The binder covers a mostly helical surface of N-(5'-phosphoribosyl)anthranilate isomerase from unclassified Pelagibacteraceae. Here a proline, a leucine and two tyrosines lie among charged and polar side chains.

Target sequence: MKIKICGQNNPRVIEHCLNLPIEYQGLIFYEKSPRNINIDTLKLIQQYYSQYSSKFVGVFVNPTLQEIEEKLNVFDFQTIQLHGNENQKFINKVKSTFQKKIFKSLSPEELIENDLSNVDYYLIEGKPKKNDQPGGNNKTWNWSQFSNPKKLPFILSGGLNKSNIQEAINLTGADFVDINSGVEEKKGEKNLSLIDRLVSSLK

Starting design, an 82-residue minibinder: SLRRARSVKRALLEAYPDDADFTDENYELFMATADLTPEERRKIERAYRENPGDMYIFARHARRAETEEAFAANFEKFMEII

Backbone model:
């Protein structure tokens, strides 16, 4: 079981997760998100954790290439997550320009008919409702209706926590999960004990 | 500068004896005992108010410095970043 913890903005939590069997940590670069990581903290991550760049995912919502480049110049994370309405032409430009792994968010319905290429994993979450924050809506969806006819590589996301994650895995066959608010004490504040218990339940 | 860095390192280790014990009280003890310039003090106070976890990452690596020169370099870099 691969685990991604998204919305990391606290170096204490980041360090804790580096000592756990967690494959990826998401850094959200969207100023309207309560989980946005500020530039000083990103510089500290570069200073102390640059050797772990393969474990970090830069998360963007409809970025420009320049916006991506600016963050990579501070910290060279090895995966870019595109969480907006980015099309094939833009995905191709990102891949050719930066040569990083690409995660692309899709709804369960979009996954079924997906024809995108140059994507390493499709991150599957329910469609945002009005007033949902970009960069993950933290809402569960009907996992019994999950279908992946093209057998595309996917990351199960959206409102996952210790109480629902086993059901979500069983109904979708996921071997890669993305968790954000499900391990938070308050919006944007990760809880170390919740992380430990969730990771332990999955290993 | 190395003498001051040594004094700052000592204050840090006394205030944070265990990496798991990052509290406002430990932070206040560090700020009360460390030989900080007025500019260093202002920068750390602002950084702690904005994201206390930045102090954790610095303290964590200060505890791991193998030499006083390594600590001094880490402290100087931390001040430059914040």
């Amino acid at each position: 079981m691969k685990i991604k913890i998204c919305g990391q903005n606290n170096p204490r939590v980041i360090e804790h997760c580096l000592n756990l069997p967690i494959e990826y940590q998401g850094l959200i670069f969207y100023e309207k998100s309560p989980r946005n990581i500020n530039i000083d903290t990103l510089k500290l991550i570069q200073q102390y954790y640059s050797q772990y760049s393969s474990k970090f995912v830069g998360v963007f919502v409809n970025p420009t290439l320049q916006e991506i480049e600016e963050k990579l110049n501070v910290f060279d994370f090895q995966t870019i997550q595109l969480h907006g309405n980015e099309n094939q032409k833009f995905i191709n430009k990102v891949k050719s320009t930066f040569q990083k792994k690409i995660f692309k968010s899709l709804s369960p319905e979009e996954l079924i008919e997906n024809d995108l290429s140059n994507v390493d994993y499709y991150l599957i979450e329910g469609k945002p409702k009005k007033n949902d924050q970009p960069g993950g809506n933290n809402k569960t969806w009907n996992w019994s209706q999950f279908s992946n006819p093209k057998k595309l590589p996917f990351i199960l996301s959206g409102g996952l926590n210790k109480s629902n994650i086993q059901e979500a895995i069983n109904l979708t066959g996921a071997d890669f999960v993305d968790i954000n608010s499900g391990v938070e004490e308050k919006k944007g504040e990760k809880n170390l004990s919740l992380i430990d218990r969730l990771v332990s339940s999955l290993k | 500068s190395l003498r001051r860095a040594r004094s700052v390192k000592r204050a840090l280790l006394e205030a944070y004896p265990d990496d798991a014990d990052f509290t406002d009280e430990n932070y206040e003890l560090f700020m009360a005992t460390a030989d900080l310039t007025p500019e260093e003090r202002r920068k750390i106070e602002r950084a702690y108010r904005e994201n206390p976890g930045d102090m954790y990452i610095f303290a964590r690596h200060a505890r791991r410095a193998e030499t006083e020169e390594a600590f001094a370099a880490n402290f100087e870099k931390f001040m430059e970043i914040i």

On the target, one helical stretch presents P11, R12 and E15, and another presents D40, T41, K43, L44, Q47, Y48 and Y49. Loops add N9, N10 and N38. All structures and binding effects here are computed predictions, not measurements. Each round modifies the working design, the best binder so far, and is compared with it.

## Round 1: R60→Q

Binder R60, in helix 4, forms a salt bridge with target E15. With glutamine there, predicted binding is about the same. Q60 only grazes E15, but binder Y56 gains a hydrogen bond to it and binder R46 pairs with target D40, possibly compensating. R60 stays.

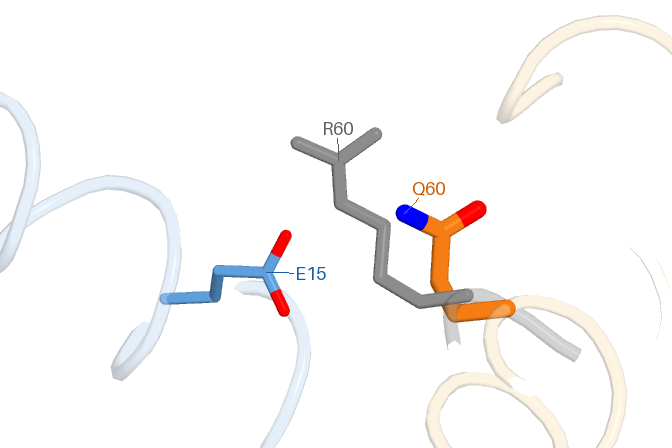
R60→Q beside target E15, with the old side chain gray, the new one orange and the target residue blue. Dashes in these pictures mark polar contacts in a single prediction; the text counts only contacts that most of the models share.

## Round 2: F78→Y

This substitution adds a hydroxyl to a helix 5 ring that rests on target L44. The variant is predicted to bind more weakly and is dropped. Y78 still meets L44, so the contacts do not explain the loss.

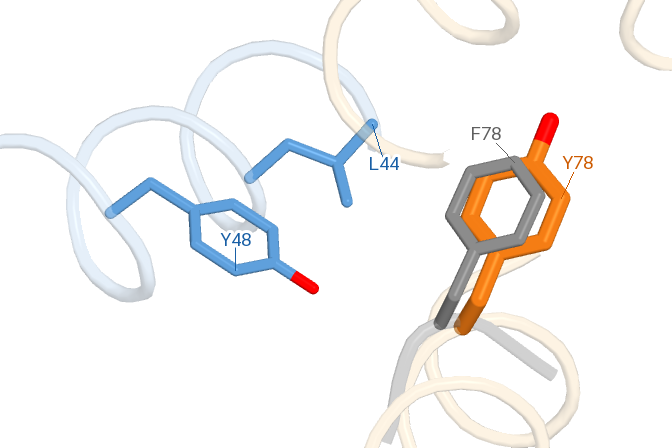
F78→Y with target L44 and Y48.

## Round 3: I81→D

Binder I81, in helix 5, nestles against target D40, K43, L44 and Q47. The aspartate variant is predicted to bind far more weakly, so I81 remains. No reliable bound arrangement emerges, probably because nonpolar packing is lost and a negative charge approaches D40.

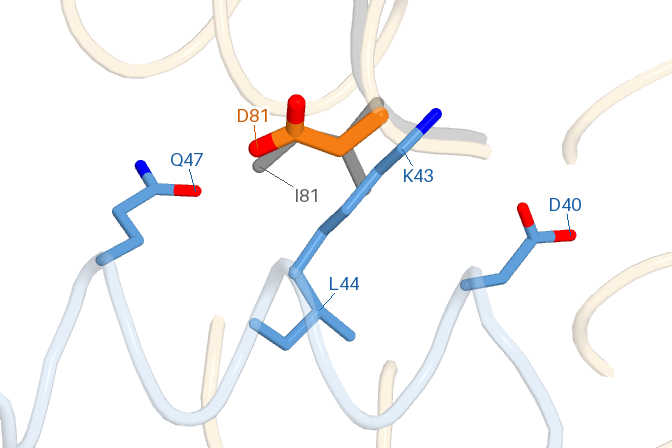
I81→D among target D40, K43, L44 and Q47.

## Round 4: G53→E

Glutamate replaces a loop glycine that skims target N10, P11 and R12. The prediction is for weaker binding, and glycine is retained. E53 lies against N10 and P11, while binder N51 meets target N38 but loses its hydrogen bonds to target T41 and the N9 backbone. The added side chain may unsettle the loop.

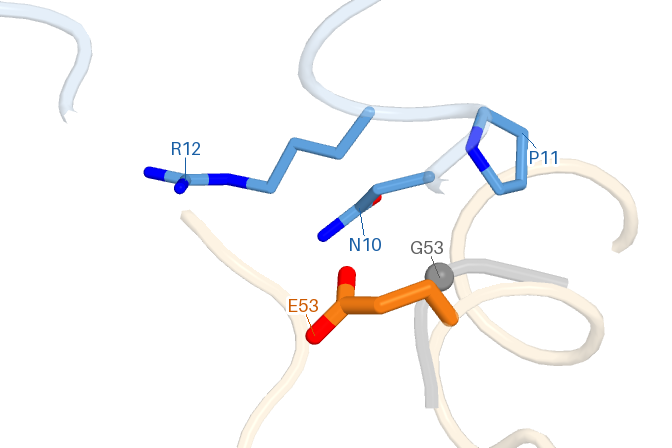
G53→E near target N10, P11 and R12.

## Round 5: G53→D

The same glycine, lightly touching target N10, P11 and R12, now becomes aspartate. This design is predicted to bind much more weakly and is discarded. It cannot be placed on the target with confidence. Both acids may crowd the loop or bring an unfavorable charge.

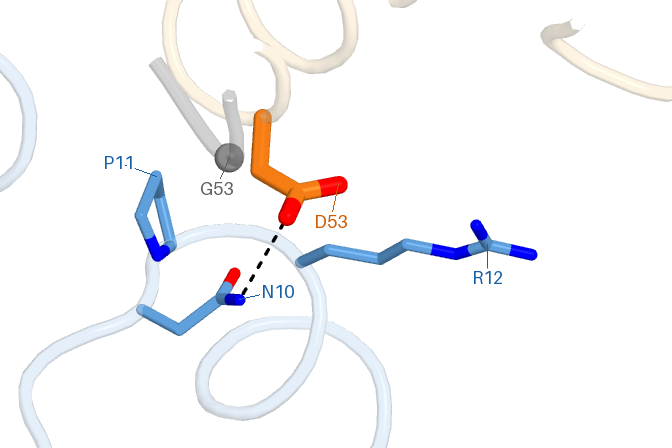
G53→D with target N10, P11 and R12.

## Round 6: I82→K

The binder's last residue, I82, only brushes target D40. Lysine leaves predicted binding essentially unchanged and is not adopted. K82 makes glancing contact with target D40 and L44, suggesting a peripheral position.

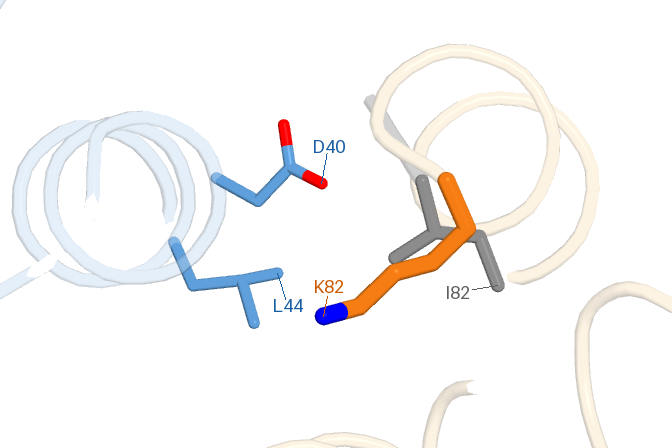
I82→K beside target D40 and L44.

## Round 7: L29→A and D54→A

Binder L29, in helix 2, has no lasting target contact. Binder D54, in helix 4, hydrogen-bonds to target T41 and lies against T41 and L44. With alanine at both positions, the binder is predicted to bind more tightly and becomes the working design.

A29 stays off the interface, A54 grazes target P11 and L44, and binder I57 loses contact with target Y49. Removing a charge beside nonpolar L44 may outweigh the lost hydrogen bond, but neither substitution is tested alone.

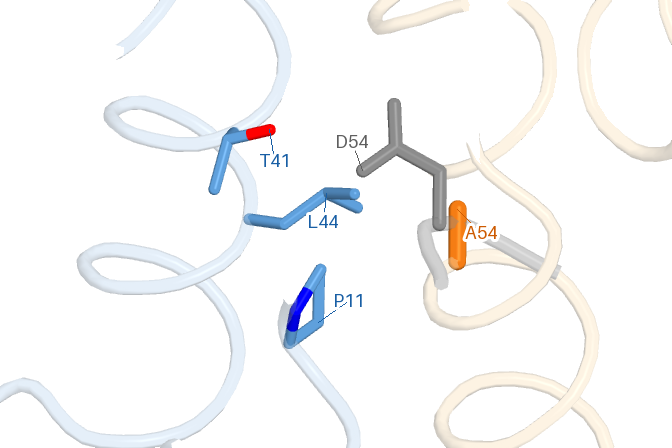
D54→A with target P11, T41 and L44.

## Round 8: I57→V

Binder I57, in helix 4, sits against target P11, L44 and Y48. Trimming it to valine gives tighter predicted binding, and the change is carried forward. V57 keeps P11 and Y48 but gives up L44. Binder R46 gains a salt bridge with target D40, and binder H61 reaches target Y49. The smaller side chain may let its neighbors settle better.

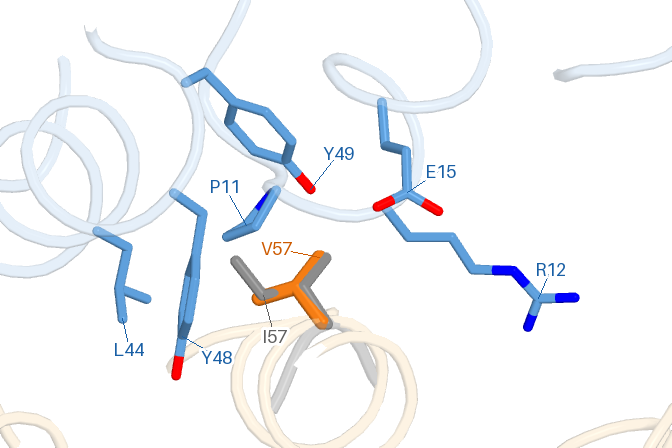
I57→V among target P11, R12, E15, L44, Y48 and Y49.

## Round 9: Y56→R

In helix 4, binder Y56 leans on target R12. The arginine version is predicted to bind more weakly and is set aside. R56 keeps that contact and forms a salt bridge with target E15, but repulsion from R12 and the missing aromatic ring probably cost more than the bridge returns.

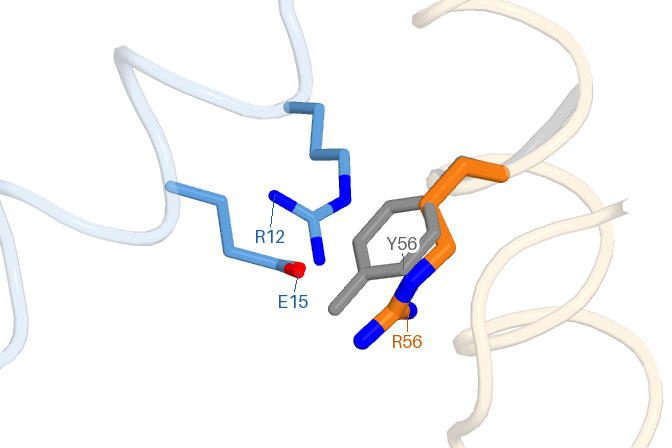
Y56→R beside target R12 and E15.

## Round 10: V57→N

Asparagine replaces the valine touching target P11 and Y48. Predicted binding is far weaker, so V57 is kept. The model finds no dependable placement. The side chains are similar in size, which points to the cost of burying a polar amide against nonpolar rings.

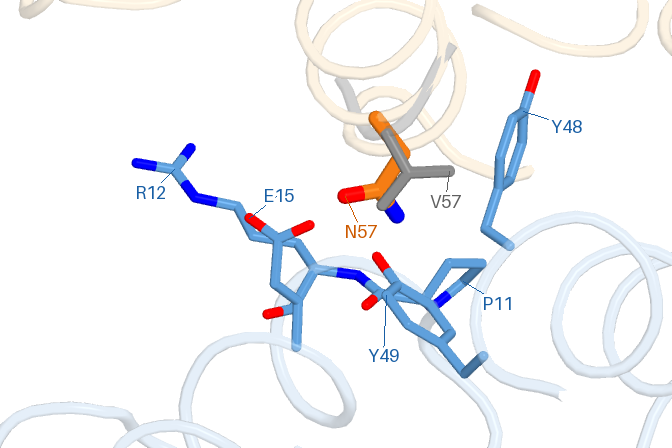
V57→N laid onto the earlier design's pose, with target P11, R12, E15, Y48 and Y49.

## Round 11: I81→R

Arginine takes the place of binder I81 against target D40, K43, L44 and Q47. The result is predicted to bind far more weakly and is rejected. Its bound position is uncertain. Since either charge fares badly here, the likely common cause is the loss of isoleucine's nonpolar fit.

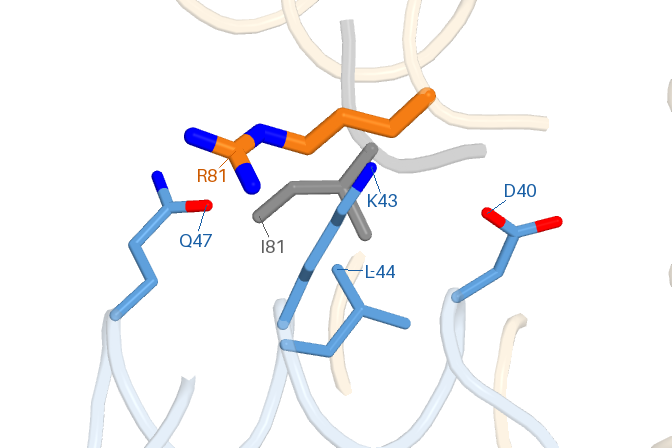
I81→R among target D40, K43, L44 and Q47.

## Round 12: N51→A

In the working design, loop residue N51 hydrogen-bonds to target T41. With alanine, the binder is predicted to bind more weakly, so N51 stays. A51 makes no persistent contact, and binder N74 loses its hydrogen bond and packing with target Y48. Alanine may simply be too short to engage the target.

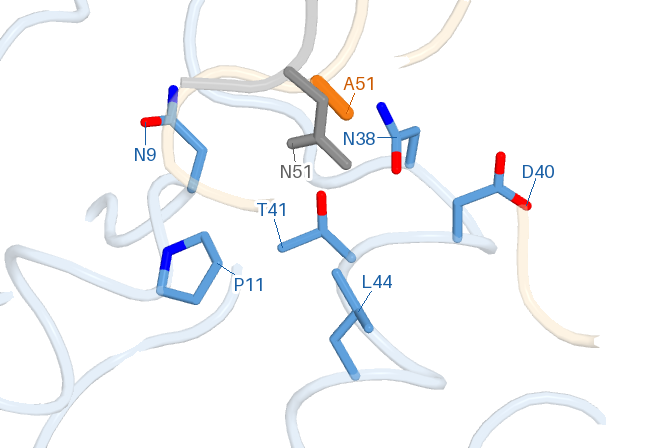
N51→A with target N9, P11, N38, D40, T41 and L44.

## Round 13: R46→E and N74→V

Binder R46, in helix 3, forms a salt bridge with target D40. Binder N74, in helix 5, touches and hydrogen-bonds to target Y48. The double variant is predicted to bind much more weakly and is not kept.

E46 has no stable contact, V74 scarcely reaches Y48, and binder H61 loses its hydrogen bond and packing with target Y49. New hydrogen bonds join the binder's F22 backbone to target R12 and binder N51 to the target's N9 backbone. Charge reversal near D40 and lost tyrosine contacts are both plausible causes, and their effects cannot be separated.

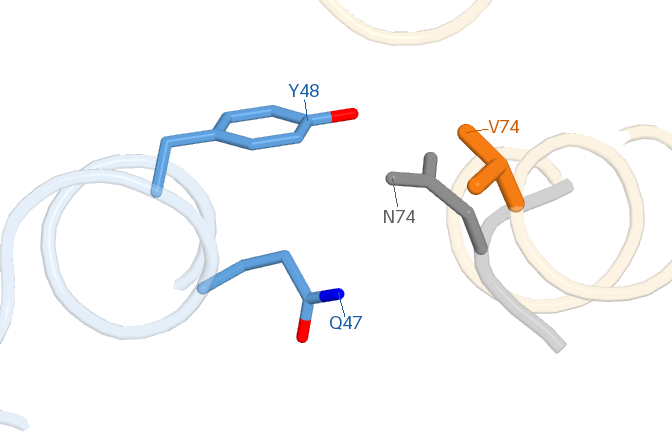
N74→V beside target Q47 and Y48.

## Round 14: N51→M

Methionine replaces binder N51, the hydrogen-bond partner of target T41. Predicted binding holds about level, and the working design is unchanged. M51 rests on target D40 and L44. Binder V57 gains contact with target Y49, while binder H61 loses its hold on Y49 and binder R46 its bridge to D40. New packing, which alanine does not supply, may offset the losses.

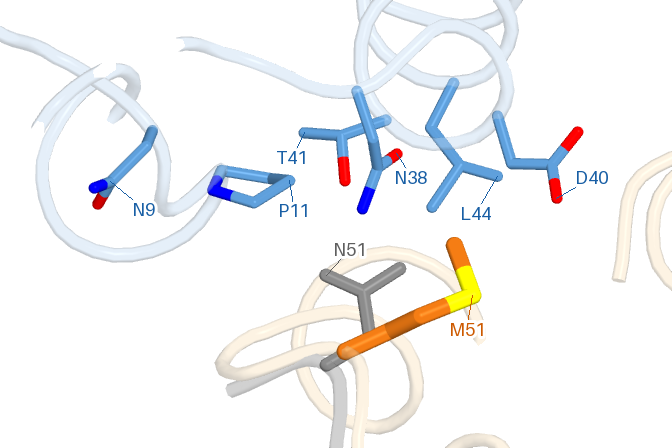
N51→M with target N9, P11, N38, D40, T41 and L44.

## Round 15: Y56→W

Tryptophan replaces the tyrosine lying against target R12. This variant is predicted to bind more tightly and is adopted. W56 spans target P11, R12 and E15. Binder D21 now touches R12, binder N51 hydrogen-bonds to target N38, and binder V57 meets target Y49. Binder H61 loses its hydrogen bonds to E15 and Y49, along with its Y49 packing. The broader ring probably helps by covering more surface without adding charge.

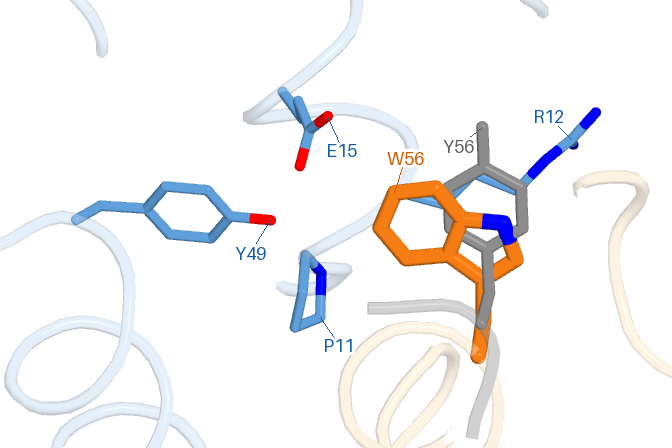
Y56→W with target P11, R12, E15 and Y49.

## What the target wants

The best design overall carries L29→A, D54→A, Y56→W and I57→V. It is predicted to bind far more tightly than the start, with a confidently modelled interface.

Final sequence: SLRRARSVKRALLEAYPDDADFTDENYEAFMATADLTPEERRKIERAYRENPGAMWVFARHARRAETEEAFAANFEKFMEII

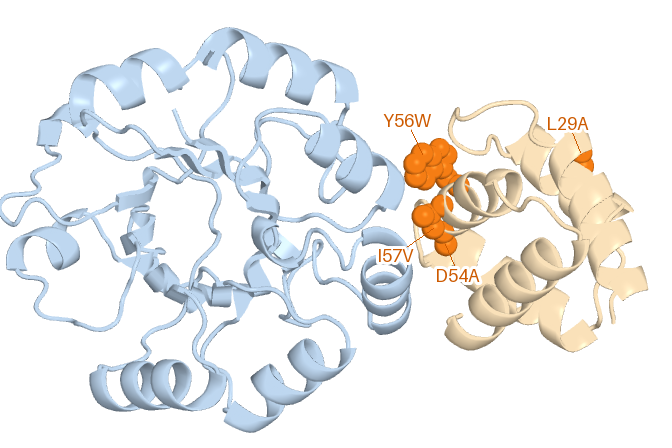
The final complex, with the target pale blue, the binder pale orange and side chains that differ from the start as orange spheres.

The predictions favor a largely nonpolar interface carried by binder helices 4 and 5. They prefer a broad aromatic at 56 over target P11, R12 and E15, and a compact nonpolar residue at 57 against target P11, Y48 and Y49. Near target L44, they favor phenylalanine over tyrosine at 78 and isoleucine over either charge at 81. Alanine looks suitable at 54, though it is only tested alongside L29→A.

Around that core, the predictions favor glycine at binder position 53 and a side chain at 51 long enough to reach the target, whether asparagine or methionine. Binder R60 and I82 each tolerate the replacement tried. The changes to avoid in the binder are acids at 53, arginine at 56, a polar amide at 57, charge at 81, alanine at 51, and R46→E combined with N74→V.